# Mutations in a nanobody designed against a DUF3307 protein

The target is a DUF3307 domain-containing protein from Alphaproteobacteria.

Target sequence: MILEPLLWMLIGHALADYPLQGDWLSRAKNHTLSLVPGEAIWPGALMCHAAIHAGAVQLATGSWVLAGAEFVAHAAIDHAKCAGRISYNTDQLLHVLCKAVWLGLLNTLVT

Starting nanobody, numbered sequentially: DVQLVESGGGLVQPGGSLRLSCAASGFISDDYEQGWFRQAPGKEREFIGAIIIRSGLTYYAVSEKGRFTISRDNSKNTLYLQMNSLRPEDTAVYYCAAGKFDYDSNPQYDFDYWGQGTLVTVSS

Computed backbone of the complex, before any changes:
Amino acid sequence: MILEPLLWMLIGHALADYPLQGDWLSRAKNHTLSLVPGEAIWPGALMCHAAIHAGAVQLATGSWVLAGAEFVAHAAIDHAKCAGRISYNTDQLLHVLCKAVWLGLLNTLVT
Amino acid sequence: DVQLVESGGGLVQPGGSLRLSCAASGFISDDYEQGWFRQAPGKEREFIGAIIIRSGLTYYAVSEKGRFTISRDNSKNTLYLQMNSLRPEDTAVYYCAAGKFDYDSNPQYDFDYWGQGTLVTVSS
């Protein structure tokens, strides 16, 4: 199993989840908060954040299938965290486990 | 090492307005946020909203319907809560809080420093 794509997926996740997520995005993606009265901005904010993560996976793996999987998984995990359904540590574990799963799937897609 | 003191609570009639203040003594880094909570008798503490000091970004619990406004005077190190169109169900002890801003945490877990609270009673 080649581990280089896993390294780059983890680097991409770190970049997208920390330096590429500013003050506004961290709160705007949260459906339990309101930044603009009367406007539900969280779907657009969450989708944009998940798209950044999906792009990082595409760059690391070259696979649009895995990027799509990351988009859906990342949006779902973050939505659950914002709802208080999972803790910070569970959230981070799930994101890392996703990358391990993508690595395994990548091997089957490249054959 | 940060102390928060709320003031401005009191008795107000329904439909009235009240402005709460939270004076901070000590250093609050600009990577902190300050927020307001309230606790009605017999109920759990409820998040109202917060301001991120660095950016000035304000945000509120989605359950708040625009009657409350948060602002901060950085020169006075003072947080404000403007409450309009007050109702009897707004009767509660209002708390000021401060904590380091965390990009991945829910706001209710971000706050380490708490004031003693100021009572707001809305009654005719």

All structures and binding effects are predictions from evaluating computer-generated interfaces, and none is measured.

## 1. Lysine in place of Tyr103

The first candidate has lysine in place of Tyr103, a binder CDR3 residue that rests against target Gly22 and Asp23. The modeled complex suggests that this mutation tightens binding relative to the starting design, and it is carried forward.

Lys103 hydrogen-bonds to the backbone of target Tyr18 and Gln21. Its flexible chain and charged amine probably suit these backbone carbonyls, outweighing the contacts lost between binder Ile52 and target Asp23 and between binder Asp102 and target Arg27.

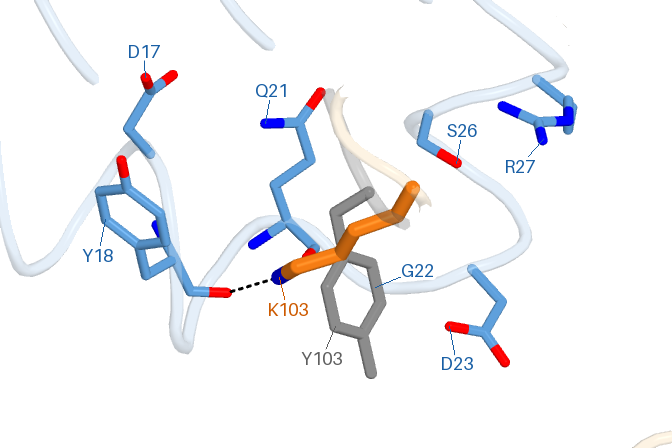
Lysine (orange) in place of binder Tyr103 (gray), with target residues in blue, including Tyr18, Gln21, Gly22 and Asp23. In every panel, a dashed line is a polar contact in that particular model; the text goes by what most predictions agree on, which may be fewer bonds.

## 2. Isoleucine in place of Thr58

Isoleucine replaces binder Thr58, a CDR2 residue that only grazes target Leu35. Predicted binding stays level with the best design so far, and the mutation is not kept. Isoleucine makes the same marginal contact, so its extra hydrophobic surface apparently goes unused.

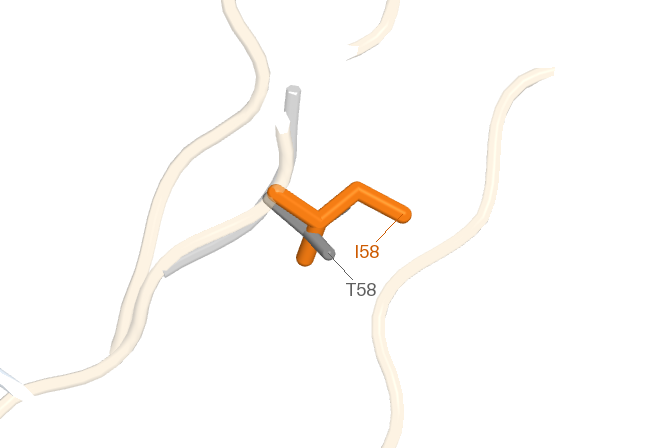
Isoleucine in place of binder Thr58, with no target residue close enough to draw.

## 3. Aspartate in place of Tyr59

Aspartate replaces Tyr59 in the binder's CDR2. The tyrosine hydrogen-bonds to target Arg27 and lies against Arg27, Leu33 and Leu35. The resulting sequence is predicted to bind more loosely than the best design so far, so tyrosine stays.

Asp59 forms a salt bridge with target Arg27 and still touches the leucines. Among other shifts, binder Asp110 loses its salt bridge to that arginine, and binder Lys103 loses its bond to target Tyr18. A small, charged group is probably a poor substitute for a broad ring beside hydrophobic side chains.

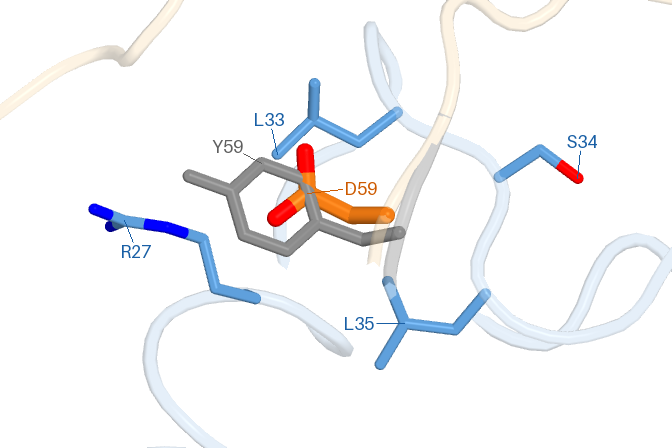
Aspartate in place of binder Tyr59, with target Arg27, Leu33, Ser34 and Leu35.

## 4. Methionine in place of Tyr59

This candidate puts methionine in place of the same binder tyrosine, which spans target Arg27, Leu33 and Leu35. Relative to the best design so far, the computed interaction is neither stronger nor weaker, and Tyr59 is retained.

Met59 lies against target Arg27 and Leu35 but lacks the hydrogen bond. A long, nonpolar side chain may therefore be enough here, although new hydrogen bonds from CDR3 to target Arg27, Thr32 and Cys82 could be compensating.

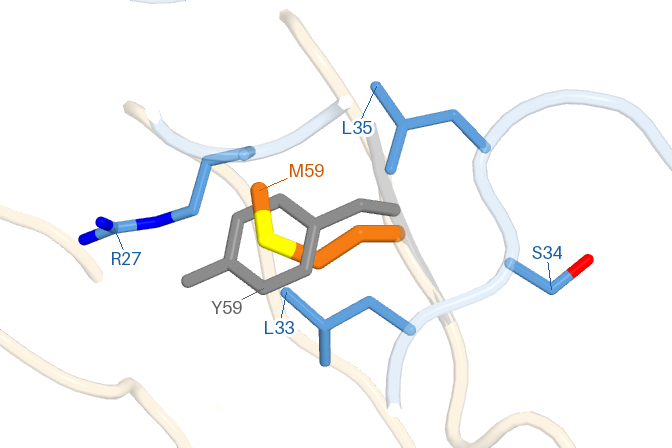
Methionine in place of binder Tyr59, with target Arg27, Leu33, Ser34 and Leu35.

## 5. Histidine in place of Gln108

Histidine replaces binder Gln108, a CDR3 residue with no consistent target contact. The model suggests tighter binding than for the best design so far, and His108 is carried forward with Lys103.

The histidine both hydrogen-bonds to target Thr32 and rests against it. A rigid, polar ring plausibly suits threonine, which offers a hydroxyl beside a methyl group. Contacts around target Arg27 also shift: the backbone of binder Asp102 regains its hydrogen bond, while binder Asp110 loses its salt bridge, which thus seems dispensable.

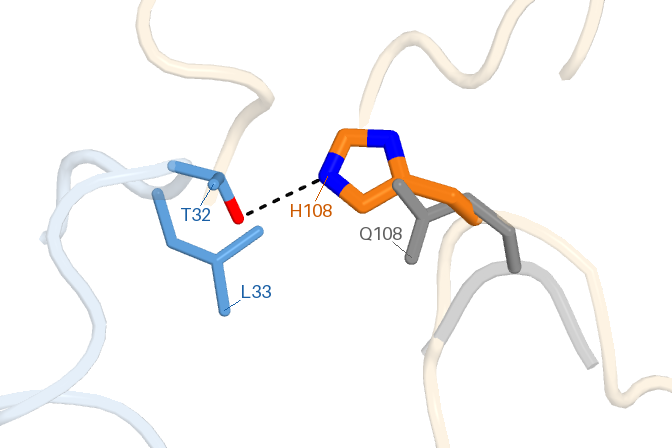
Histidine in place of binder Gln108, with target Thr32 and Leu33.

## 6. Isoleucine in place of Thr58, alongside His108

Isoleucine again replaces binder Thr58, which still only brushes target Leu35 in the updated design. Binding is expected to stay put, and threonine remains. The isoleucine contact is equally faint, suggesting that the change in CDR3 has not drawn this position into the interface.

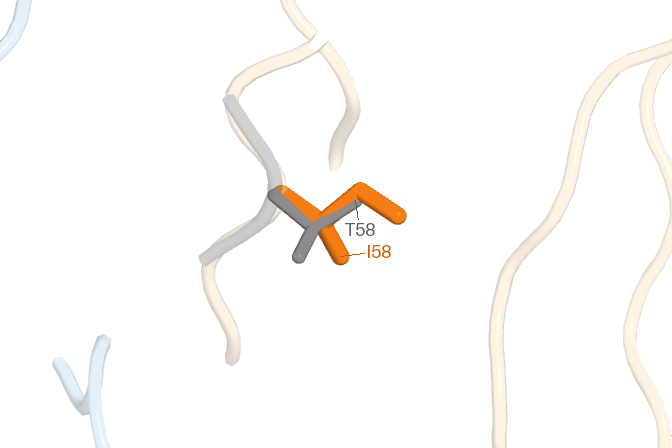
Isoleucine in place of binder Thr58, with no target residue near enough to show.

## 7. Valine in place of Thr58

Valine takes the place of binder Thr58, at the fringe of target Leu35, exchanging a hydroxyl for a methyl group. This sequence is predicted to bind about as tightly as the best design so far and is not adopted. Valine also just skims the leucine, so the hydroxyl appears to matter little.

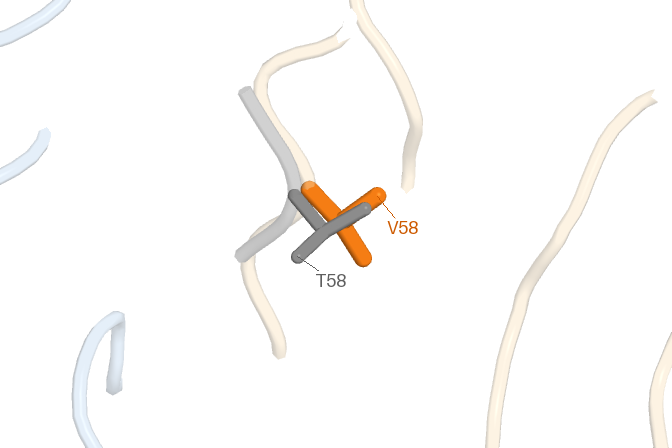
Valine in place of binder Thr58, with no target residue within drawing distance.

## 8. Glutamate in place of Phe101

Glutamate replaces binder Phe101, whose ring in CDR3 lies against target Asp23 and Arg27. Relative to the best design so far, the mutation makes the modeled interaction weaker, and it is dropped.

Glu101 scarcely reaches target Arg27 despite their opposite charges, and binder Tyr59 and Asp102 lose their hydrogen bonds to that arginine. The likely cost is the loss of the ring's packing surface, perhaps compounded by repulsion from target Asp23.

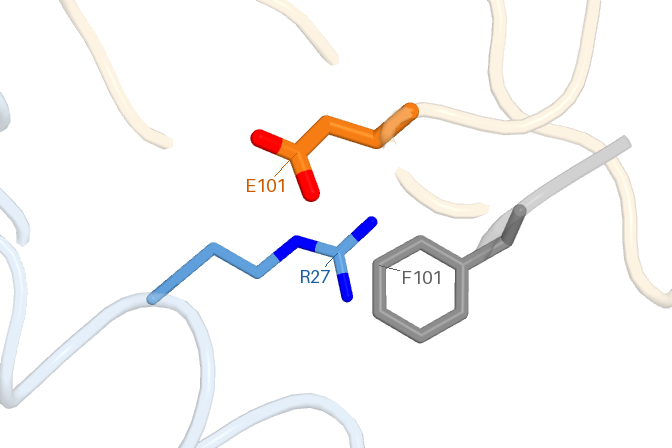
Glutamate in place of binder Phe101, with target Arg27 and the previous binder overlaid on the new pose.

## 9. Alanine in place of Gly56

Alanine replaces binder Gly56, a CDR2 residue without lasting contact with the target. The modeled complex suggests no change in binding versus the best design so far, so glycine stays. Alanine finds no steady partner either, and its methyl group seems to be merely tolerated.

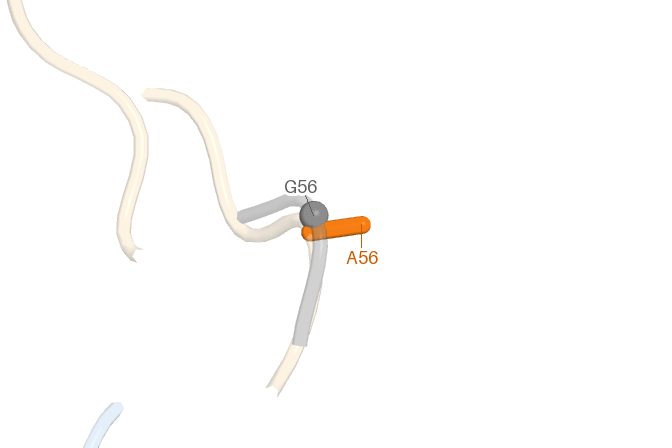
Alanine in place of binder Gly56, with no target residue close enough to draw.

## 10. Proline in place of Lys103

Proline replaces binder Lys103, which now hydrogen-bonds to the backbone of target Tyr18 and Gln21 and lies along Gly22 and Ser26. Predicted binding goes down from that of the best design so far, and lysine is kept.

Pro103 makes only glancing contact with target Ser26 and Arg27, and binder Asp104 ends up near the like-charged target Asp17. Proline's short reach and inability to donate hydrogen bonds probably account for the decline.

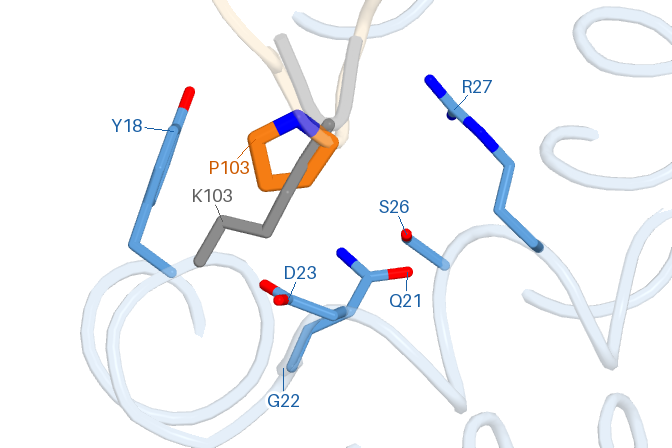
Proline in place of binder Lys103, with target Tyr18, Gln21, Gly22, Asp23, Ser26 and Arg27.

## 11. Tyrosine in place of Glu33

Tyrosine replaces binder Glu33, the CDR1 residue that forms a salt bridge with target Arg27. The sequence is computed to bind more loosely than the best design so far and is set aside.

Tyr33 makes no stable target contact. Among other shifts, binder framework residue Phe47 parts from target Leu33. The simplest reading is that the arginine needs its acidic partner, for which a neutral ring cannot substitute.

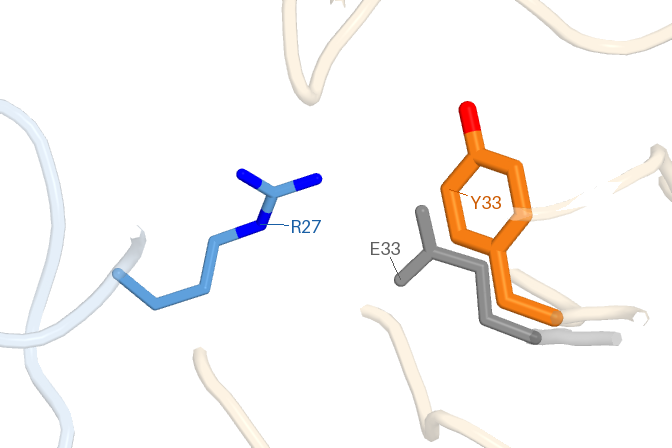
Tyrosine in place of binder Glu33, with target Arg27.

## 12. Serine in place of Thr58

Serine replaces binder Thr58, trimming a methyl group from a residue that hardly meets target Leu35. The predicted interaction is neither stronger nor weaker than for the best design so far, which stands. Serine loses even that faint contact, implying that it contributes little.

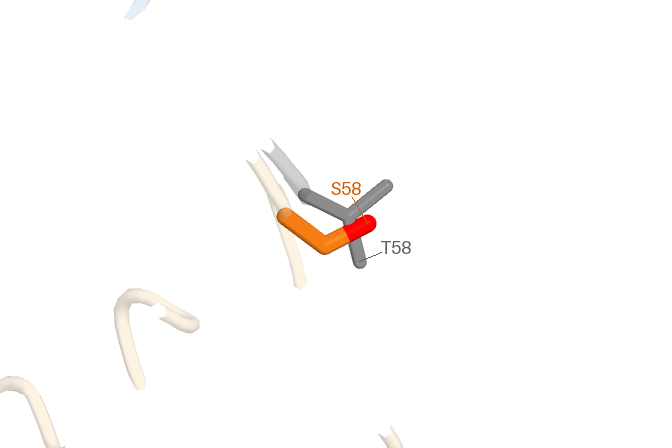
Serine in place of binder Thr58, with no target residue near enough to show.

## 13. Tyrosine in place of Lys103

The original tyrosine returns in place of binder Lys103, removing the amine that reaches toward the backbone of target Tyr18 and Gln21. The model suggests that this loosens binding versus the best design so far, so lysine remains.

Tyr103 bonds to the backbone of target Gln21 and spreads over Gln21, Gly22, Asp23 and Ser26, but makes no bond to Tyr18. Binder Pro107 also loses contact with target Arg27. As in candidate 1, this polar site seems to prefer a flexible, positive donor to aromatic bulk.

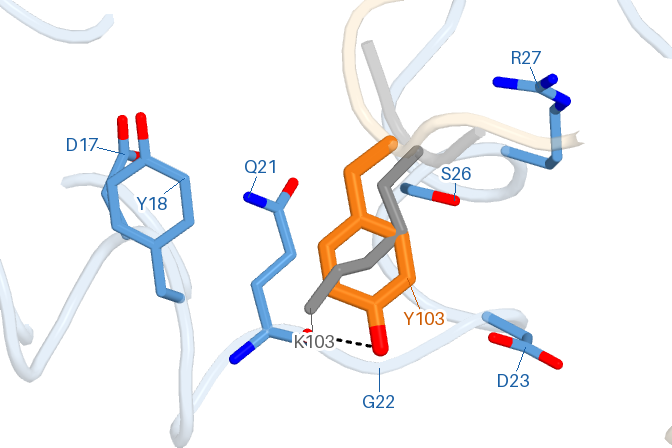
Tyrosine in place of binder Lys103, with target residues including Tyr18, Gln21, Gly22, Asp23 and Ser26.

## 14. Methionine in place of Ser105

Methionine replaces binder Ser105, a CDR3 residue hydrogen-bonded to target Arg27. Computed binding holds steady against the best design so far, and the mutation is not kept.

Met105 only brushes the arginine, and binder Lys103 loses its bond to target Tyr18. Neither lost bond appears essential, which cautions against attributing lysine's advantage to the Tyr18 contact alone.

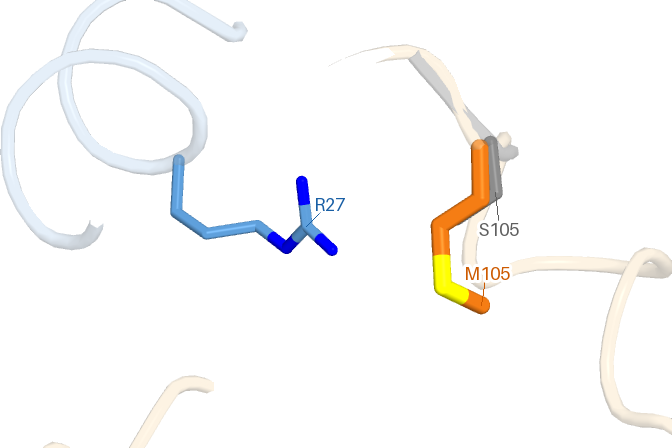
Methionine in place of binder Ser105, with target Arg27.

## 15. Threonine in place of Tyr59

Threonine replaces binder Tyr59, which hydrogen-bonds to target Arg27 and covers it along with Leu33 and Leu35. This sequence is expected to bind more loosely than the best design so far and is discarded.

Thr59 still touches target Arg27 and Leu35 but gives up the hydrogen bond and the Leu33 contact. Methionine gives up the same contacts without penalty, so threonine's smaller nonpolar surface may be the difference. Binder Asp102 also loses its backbone bond to target Arg27.

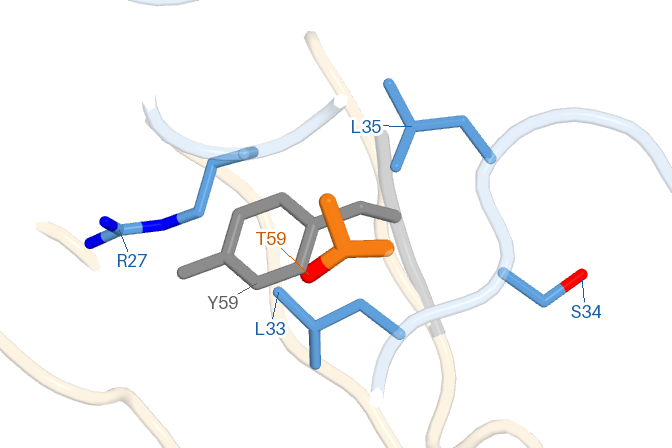
Threonine in place of binder Tyr59, with target Arg27, Leu33, Ser34 and Leu35.

## 16. Aspartate in place of Tyr59, alongside His108

Aspartate again replaces binder Tyr59 over target Arg27, Leu33 and Leu35, now with binder His108 present. Relative to the best design so far, the predicted interaction is weaker, and tyrosine stays.

Asp59 once more pairs with the arginine and touches the leucines, but this time nothing is lost elsewhere. That points to a local cost, plausibly reduced packing and the penalty of partly burying a charge beside leucines.

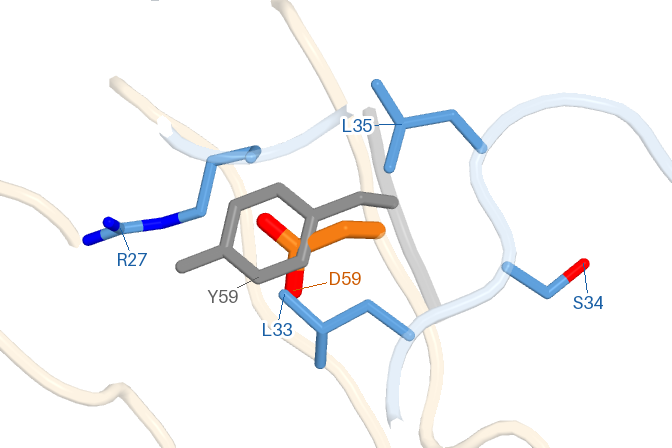
Aspartate in place of binder Tyr59, with target Arg27, Leu33, Ser34 and Leu35.

## 17. Glutamine in place of Pro107

Glutamine replaces binder Pro107, a CDR3 residue nestled against target Arg27 and Leu33. The modeled complex suggests looser binding than for the best design so far, so proline is retained.

Gln107 hydrogen-bonds to target Thr32, while binder His108 loses its hold on that residue and binder Ser105 loses its bond to target Arg27. Proline probably provides both a packing surface and a loop shape that positions its neighbors.

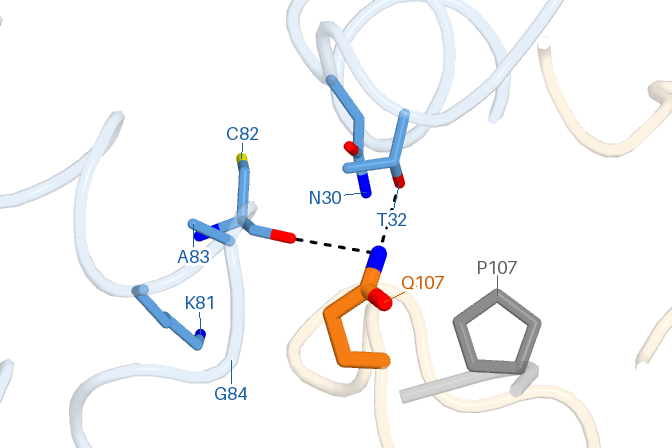
Glutamine in place of binder Pro107, with the previous binder overlaid on the new pose and target residues including Asn30, Thr32 and Lys81.

## 18. Valine in place of His108

Valine replaces binder His108, which rests on target Thr32 and hydrogen-bonds to it. Predicted binding falls below that of the best design so far, and histidine is kept.

Val108 has no persistent target contact, and binder Asp102 and Ser105 lose hydrogen bonds to target Arg27 that appeared with the histidine. Valine is presumably too short and nonpolar to engage the threonine in the same way, and histidine may also help organize the loop.

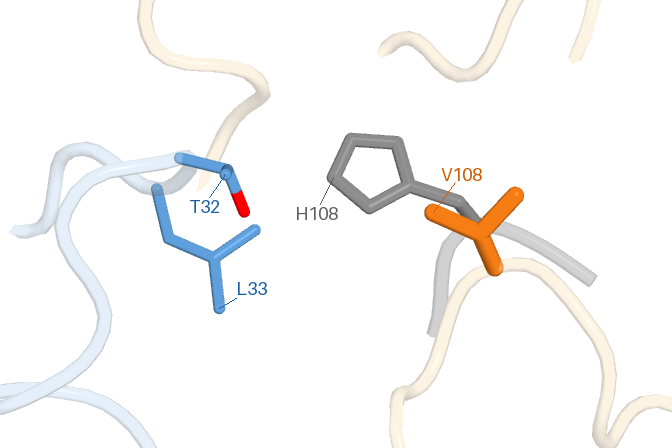
Valine in place of binder His108, with target Thr32 and Leu33.

## 19. Leucine in place of Ile52

Leucine replaces binder Ile52, a CDR2 residue that only just reaches target Asp23. The sequence is predicted to bind more tightly than the best design so far, and the mutation is kept.

Leu52 settles against target Asp23, with no other change in contacts. Because the side chains are isomers, the gain probably comes from shape: branching farther from the backbone may fit the target helix better.

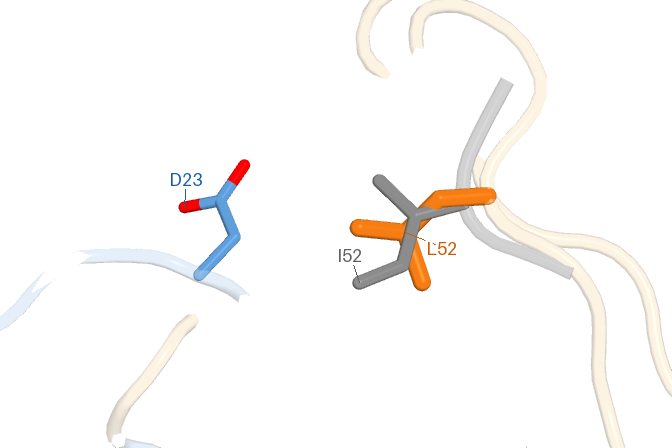
Leucine in place of binder Ile52, with target Asp23.

## The final design and what the target favors

The best design overall combines Leu52, Lys103 and His108. Its predicted binding is far better than that of the starting nanobody, although confidence in the modeled interface is moderate.

Final sequence: DVQLVESGGGLVQPGGSLRLSCAASGFISDDYEQGWFRQAPGKEREFIGAILIRSGLTYYAVSEKGRFTISRDNSKNTLYLQMNSLRPEDTAVYYCAAGKFDKDSNPHYDFDYWGQGTLVTVSS

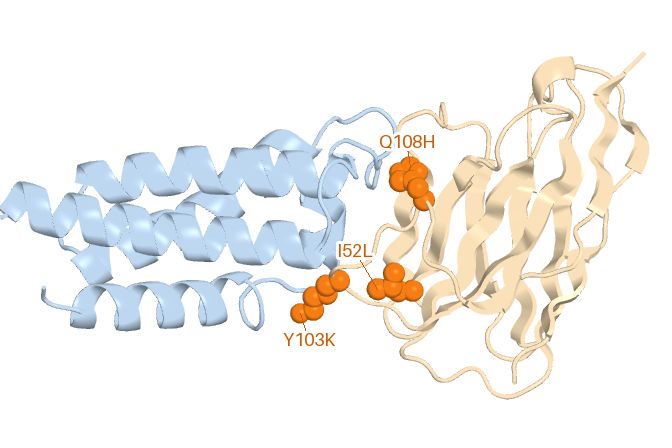
The final complex, with the target in pale blue, the binder in pale orange and the side chains that differ from the start as orange spheres.

The predictions favor a binder that surrounds target Arg27 with both charge and packing: an acid at binder position 33, an aromatic ring at 101 and proline at 107. Position 59, which also covers the target's Leu33 and Leu35, favors a large, uncharged side chain such as tyrosine or methionine. Around this center, the models prefer lysine at 103 for the target backbone near Gln21, histidine at 108 for target Thr32, and leucine at 52 for a close fit against target Asp23.

Binder framework residues Phe47, Tyr60 and Val62 engage the target loop from Thr32 to Ser34, binder Leu57 meets target Trp24, and binder Asp104 pairs with target Lys81, but no candidate tests these positions. The mutations tried at binder positions 56, 58 and 105 make little predicted difference.

The predictions argue against short polar residues at 59, glutamate at 101, tyrosine at 33, proline or tyrosine at 103, glutamine at 107 and valine at 108. In particular, they favor keeping the existing salt bridge from binder Glu33 to target Arg27 without trading the surrounding aromatic rings for more acids.